Student: Which surface of the protein-export chaperone SecB does this 88-residue minibinder cover?

The target sequence: MTDATQKKEEHAMFNIVGQFAKDISLECAVPPFAKESEGLNMQMDVGIGVRPLDKEEGAHEVVLKLRGEAKNKEEVSCYLAEVEYAGVFQVKNVTDEQLTPLLSIDGAALLFPFARQVLMNLISDAGYRAPMIAPVNFHAMYVQAQQSKEAKTA

The starting binder: GEVILNEEEFKKEYKKAVEEVNKAQAKLGARIKIPEVLGDFPLRLRFPYEEDGKNYLLIIEIRVIPRKAKKGIEYRFAPLIEVKELPN

Tutor: It covers the target's strand from Ala21 to Cys28, the loop just beyond, and a helical patch of Leu122, Asp125 and Ala126. The binder's second strand pairs with that strand, and a binder loop meets the helix. Every structure and outcome here is computed, with no experimental confirmation.

Student: What does Gln25Leu do in the binder's first helix?

Tutor: The mutant ranks worse than the start. Gln25 has no steady target contact, yet with leucine the complex cannot be placed confidently. The contacts do not explain this.

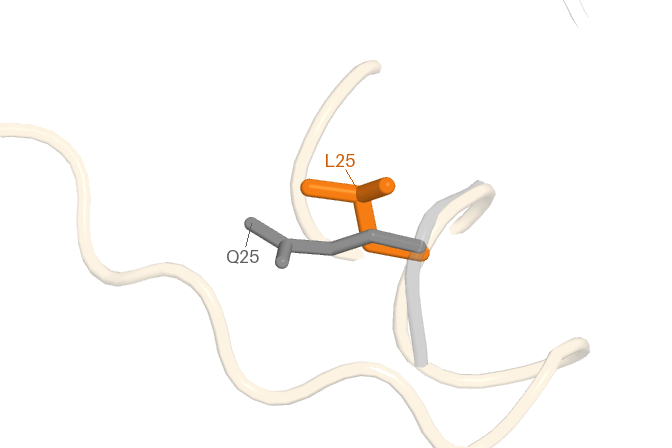
Gln25Leu overlaid on the earlier pose, old side chain gray and new orange, with no target residue (blue in these close-ups) near enough to draw. The close-ups each come from a single predicted structure, whose polar contacts are dashed; some don't hold up in repeat predictions, and the text doesn't count them.

Student: And Ile32Phe with Leu45Met?

Tutor: Predicted binding is reduced. The binder's loop residue Ile32 rests against the target's Leu122, Asp125 and Ala126, while its strand residue Leu45 grazes target Leu26 and Leu122. The mutant has no reliable pose. A ring may crowd the helix, but either change could be responsible.

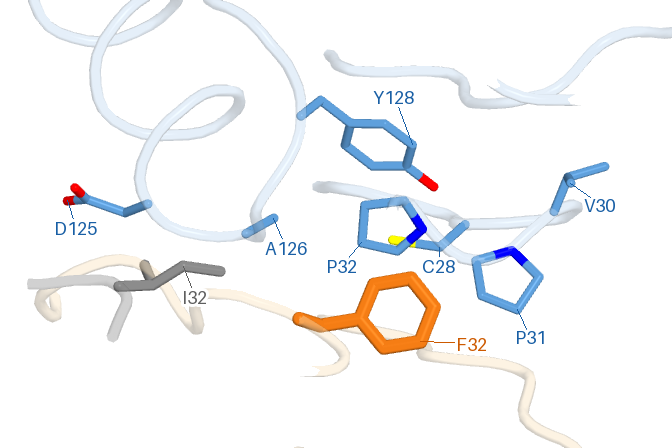
Ile32Phe overlaid on the earlier pose, with target residues including Cys28, Asp125 and Ala126.

Student: What about Arg31Leu and Leu38Ala, both in the binder's loop?

Tutor: This is a poorer predicted binder. Arg31 lies against the target's Asp125, their backbones hydrogen-bonded, and Leu38 brushes target Phe20. The new placement is uncertain. Losing a positive charge near an aspartate could matter, as could shrinking Leu38.

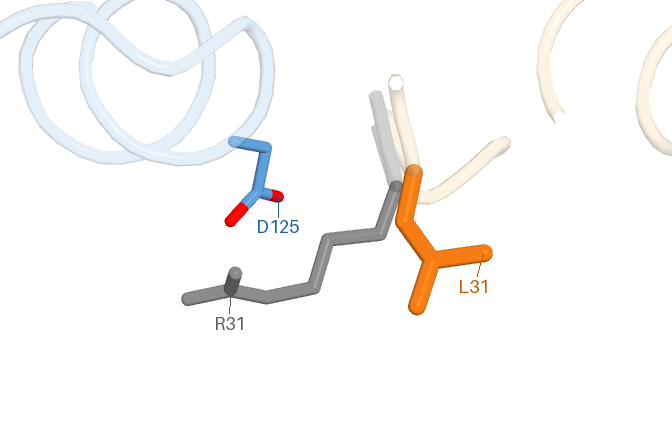
Arg31Leu beside the target's Asp125.

Student: How does Arg44Asn fare on the pairing strand?

Tutor: It ranks worse. The binder's Arg44 forms a salt bridge with target Asp23, touches Ser25, and makes backbone hydrogen bonds with Ile24 and Leu26. No dependable pose emerges with asparagine, perhaps because it is short and less suited to strands.

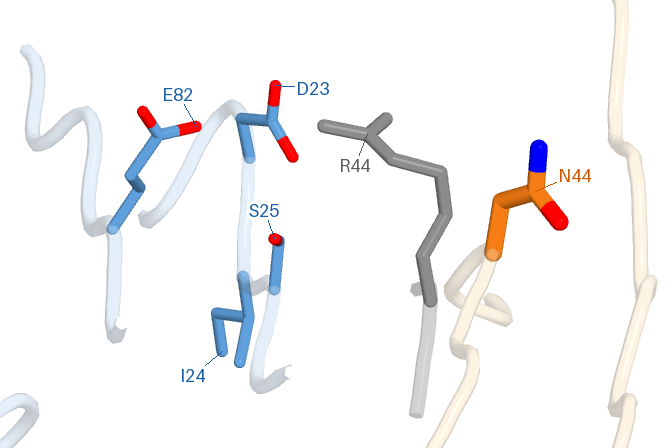
Arg44Asn overlaid on the earlier pose, with the target's Asp23, Ile24, Ser25 and Glu82.

Student: Suppose we combine Ile32Leu and Phe47Tyr?

Tutor: Predicted binding is reduced. The binder's Ile32 sits on the target helix and its Phe47 on target Cys28. Shifting a branch and adding a hydroxyl are modest changes, yet the pose becomes uncertain, and their effects cannot be separated.

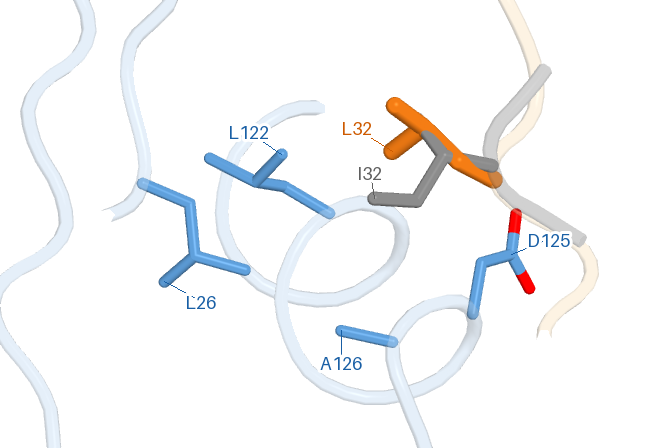
Ile32Leu near the target's Leu26, Leu122, Asp125 and Ala126.

Student: What happens with Pro48Arg?

Tutor: Predicted binding is greatly improved. At the end of the binder's pairing strand, Pro48 leans on the target's Cys28 and Pro31. Arg48 instead touches Ala29 and makes a backbone hydrogen bond with Cys28. Proline lacks an amide hydrogen, so replacing it probably lets the pairing extend. This becomes the best design so far.

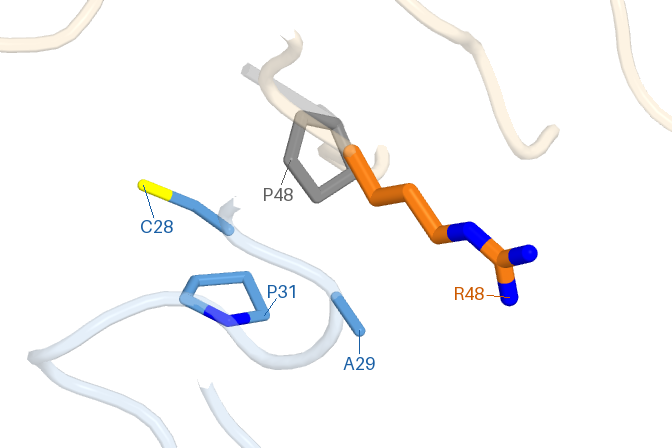
Pro48Arg with the target's Cys28, Ala29 and Pro31.

Student: Building on that, what about Leu45Met with Arg48Ile?

Tutor: It ranks far worse. The binder's Leu45 only skims target Leu26 and Leu122, while Arg48 bonds to Cys28, and the mutant has no trustworthy pose. Isoleucine still has an amide hydrogen, so that alone is not enough here. Its branching or the methionine may be the trouble.

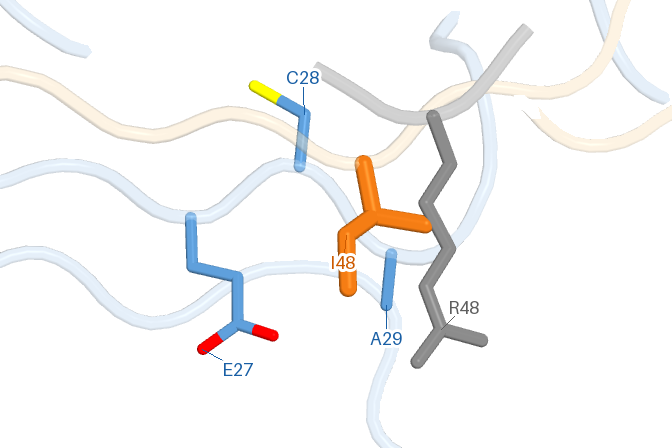
Arg48Ile overlaid on the earlier pose, with the target's Glu27, Cys28 and Ala29.

Student: And Leu43Phe, on the same binder strand?

Tutor: It is a much poorer predicted binder. Leucine and phenylalanine both sit against the target's Ile24, so the contacts leave the drop unexplained.

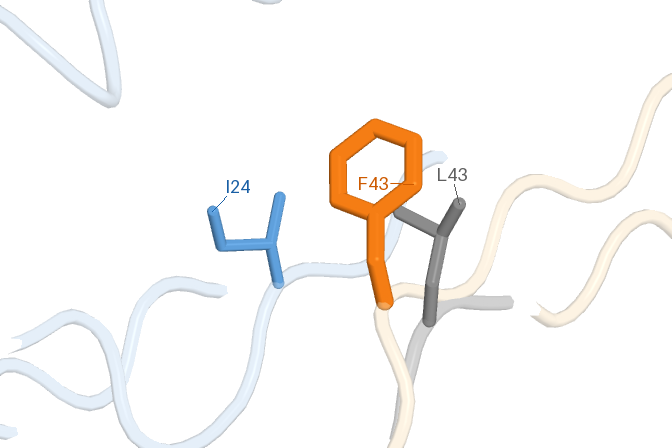
Leu43Phe against the target's Ile24.

Student: What do Arg31Lys and Glu82Lys do?

Tutor: Predicted binding is essentially unchanged. The binder's Lys31 keeps the positive charge, the backbone bond and the contact with target Asp125. Position 82, on the binder's fourth strand, has no lasting target contact either way. Neither change is kept.

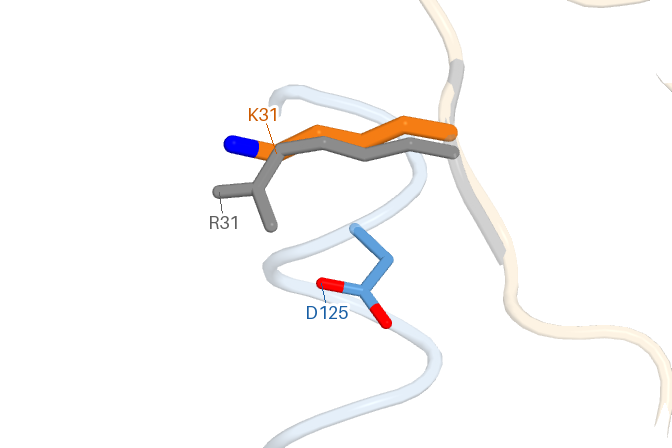
Arg31Lys beside the target's Asp125.

Student: What about Lys33Arg in the binder's loop?

Tutor: It ranks about the same. Both positive side chains form a salt bridge with target Asp125. Arginine also touches Asn121, with no evident benefit, so lysine stays.

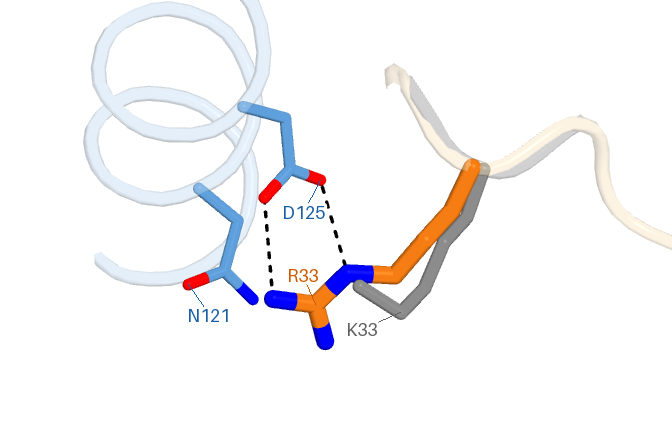
Lys33Arg with the target's Asn121 and Asp125.

Student: How about Ala30Val together with Pro42Arg?

Tutor: This is a far better predicted binder. In the binder's loop, Val30 meets target Ala126 as alanine does, with more nonpolar surface. On its strand, Arg42 keeps proline's contact with target Asp23 and backbone bond with Ile24, and adds a backbone bond with Lys22.

Binder Phe41 also gains contact with target Lys22, and binder Arg44 a hydrogen bond to Ser25. Binder Ile32 loses target Ala126, and binder Lys33 its salt bridge. Longer strand pairing plausibly helps, though valine may contribute. Both changes join Arg48 in the best design so far.

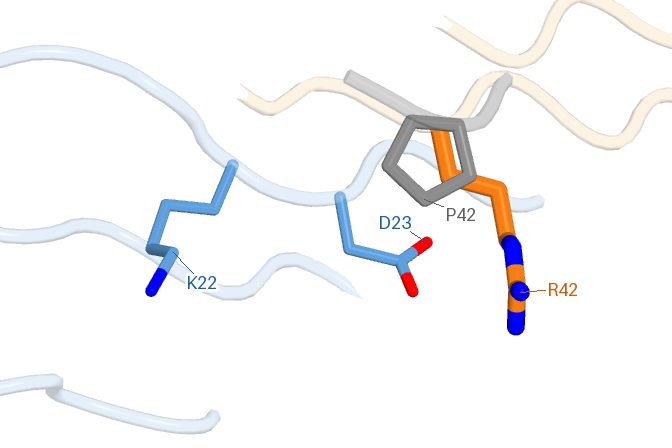
Pro42Arg with the target's Lys22 and Asp23.

Student: What does Arg42Gln do to that design?

Tutor: Predicted binding is about unchanged. The binder's Gln42 loses contact with target Asp23 but keeps both backbone bonds, to Lys22 and Ile24. This suggests the backbone matters more here than the charge. Arginine stays.

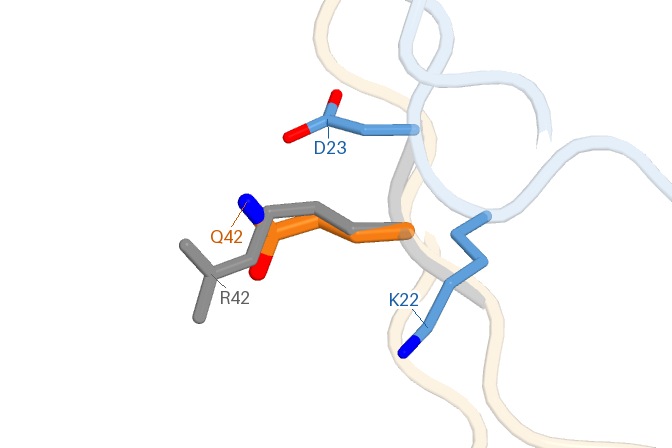
Arg42Gln with the target's Lys22 and Asp23.

Student: And Ala26Ser in the binder's first helix?

Tutor: It ranks about level and is not kept. Neither residue steadily touches the target, so the hydroxyl appears to have no partner there.

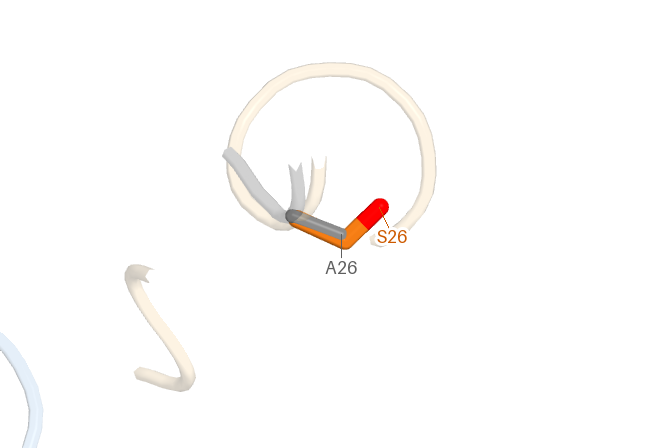
Ala26Ser, with no target residue near enough to draw.

Student: What about Leu45Trp with Phe47Pro?

Tutor: Predicted binding is sharply reduced. The binder's Leu45 rests on target Leu26, and tryptophan reaches Cys28 and Ala126 as well. Binder Pro47, though, only grazes Cys28, where phenylalanine sits firmly. Binder Ile32 regains target Ala126 and binder Arg42 forms a salt bridge with Asp23, but binder residues 44 and 48 lose their hydrogen bonds to target Ser25 and Cys28. Proline may distort the strand, or tryptophan may wedge it away.

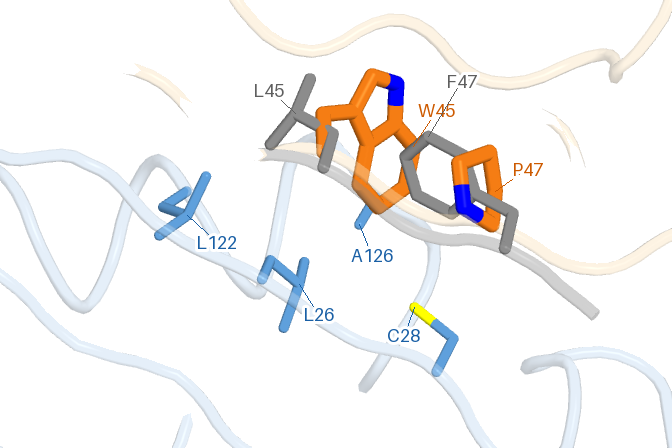
Leu45Trp and Phe47Pro with the target's Leu26, Cys28, Leu122 and Ala126.

Student: How do Phe41Met and Arg48Met fare?

Tutor: The mutant ranks worse. The binder's Phe41 lies against target Lys22 and Ile24, whereas methionine just brushes Ala21 and Lys22. Binder Met48 retains the bond to target Cys28 and the contact with Ala29, and binder Leu38 settles on target Phe20. Losing the ring seems the likelier cause, but Arg48's charge goes too.

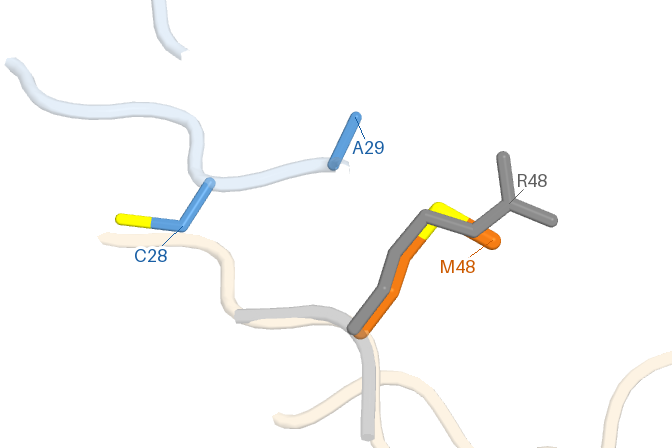
Arg48Met with the target's Cys28 and Ala29.

Student: And Val30Leu with Asp40Thr, in the binder's loop?

Tutor: It is a poorer predicted binder. Leu30 still meets target Ala126. Thr40 still touches target Lys22 but, being neutral, loses aspartate's salt bridge to it. That may explain the decline, although leucine could also fit less well.

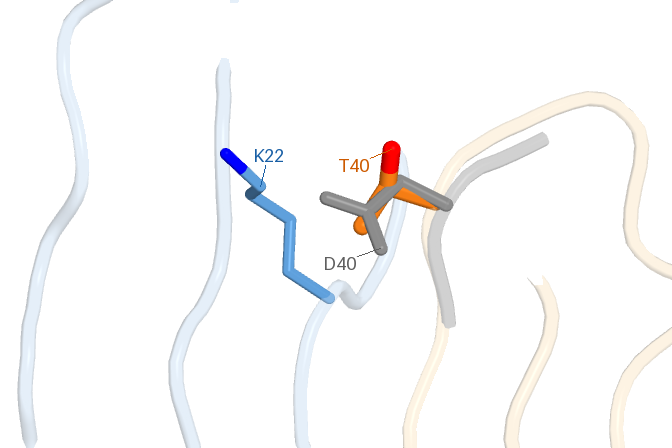
Asp40Thr beside the target's Lys22.

Student: What happens with Leu43Tyr and Arg44Gln?

Tutor: Predicted binding is roughly unchanged, and neither is kept. The binder's Tyr43 sits on target Ile24 as leucine does. Binder Gln44 keeps the backbone bonds with target Ile24 and Leu26 and still touches Ser25, but loses the hydrogen bond to it. Binder Ile32 regains target Ala126, and binder Phe47 reaches target Pro31 and Pro32. So, in this combination, position 43 accepts a ring despite the phenylalanine result, and position 44 needs no charge.

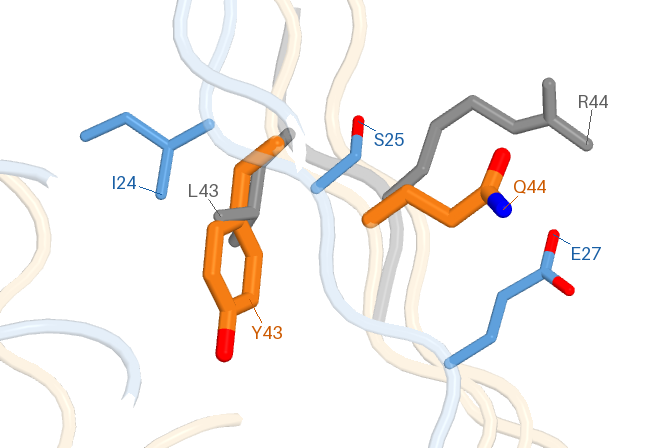
Leu43Tyr and Arg44Gln with the target's Ile24, Ser25 and Glu27.

Student: Which design is best overall?

Tutor: The one carrying Ala30Val, Pro42Arg and Pro48Arg. It ranks far better than the start, and its interface is confidently predicted.

Its sequence: GEVILNEEEFKKEYKKAVEEVNKAQAKLGVRIKIPEVLGDFRLRLRFRYEEDGKNYLLIIEIRVIPRKAKKGIEYRFAPLIEVKELPN

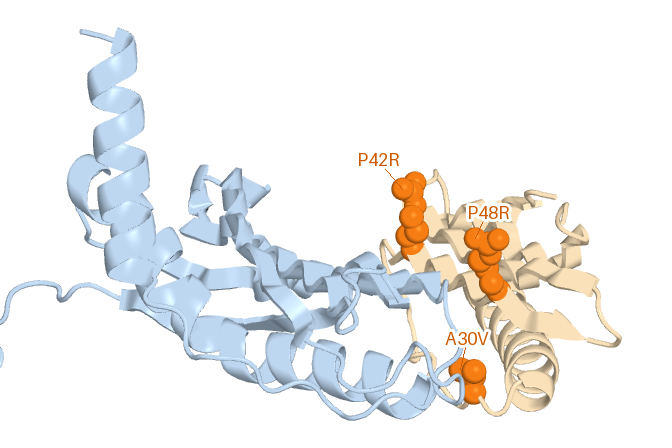
The final complex, target pale blue and binder pale orange, with side chains that differ from the start as orange spheres.

Student: So what does this target want from a binder?

Tutor: The predictions favor a strand whose positions 42, 44, 46 and 48 make backbone hydrogen bonds along the target from Lys22 to Cys28. Arginine suits all four, with glutamine tolerated at 42 and, alongside Tyr43, at 44. Between them, the favored binder has nonpolar Phe41, Leu43, Leu45 and Phe47 covering target Ile24, Leu26 and Cys28. Its loop offers acidic Asp40 to target Lys22, and Val30, Ile32 and arginine or lysine at 31 to the target helix.

The predictions disfavor proline in the pairing strand, most clearly at 48, as well as Asn44, Phe43 and Leu25 in the binder. Replacing Ile32, Asp40, Phe41, Leu45 or Phe47 also looks risky, though that evidence comes only from paired changes.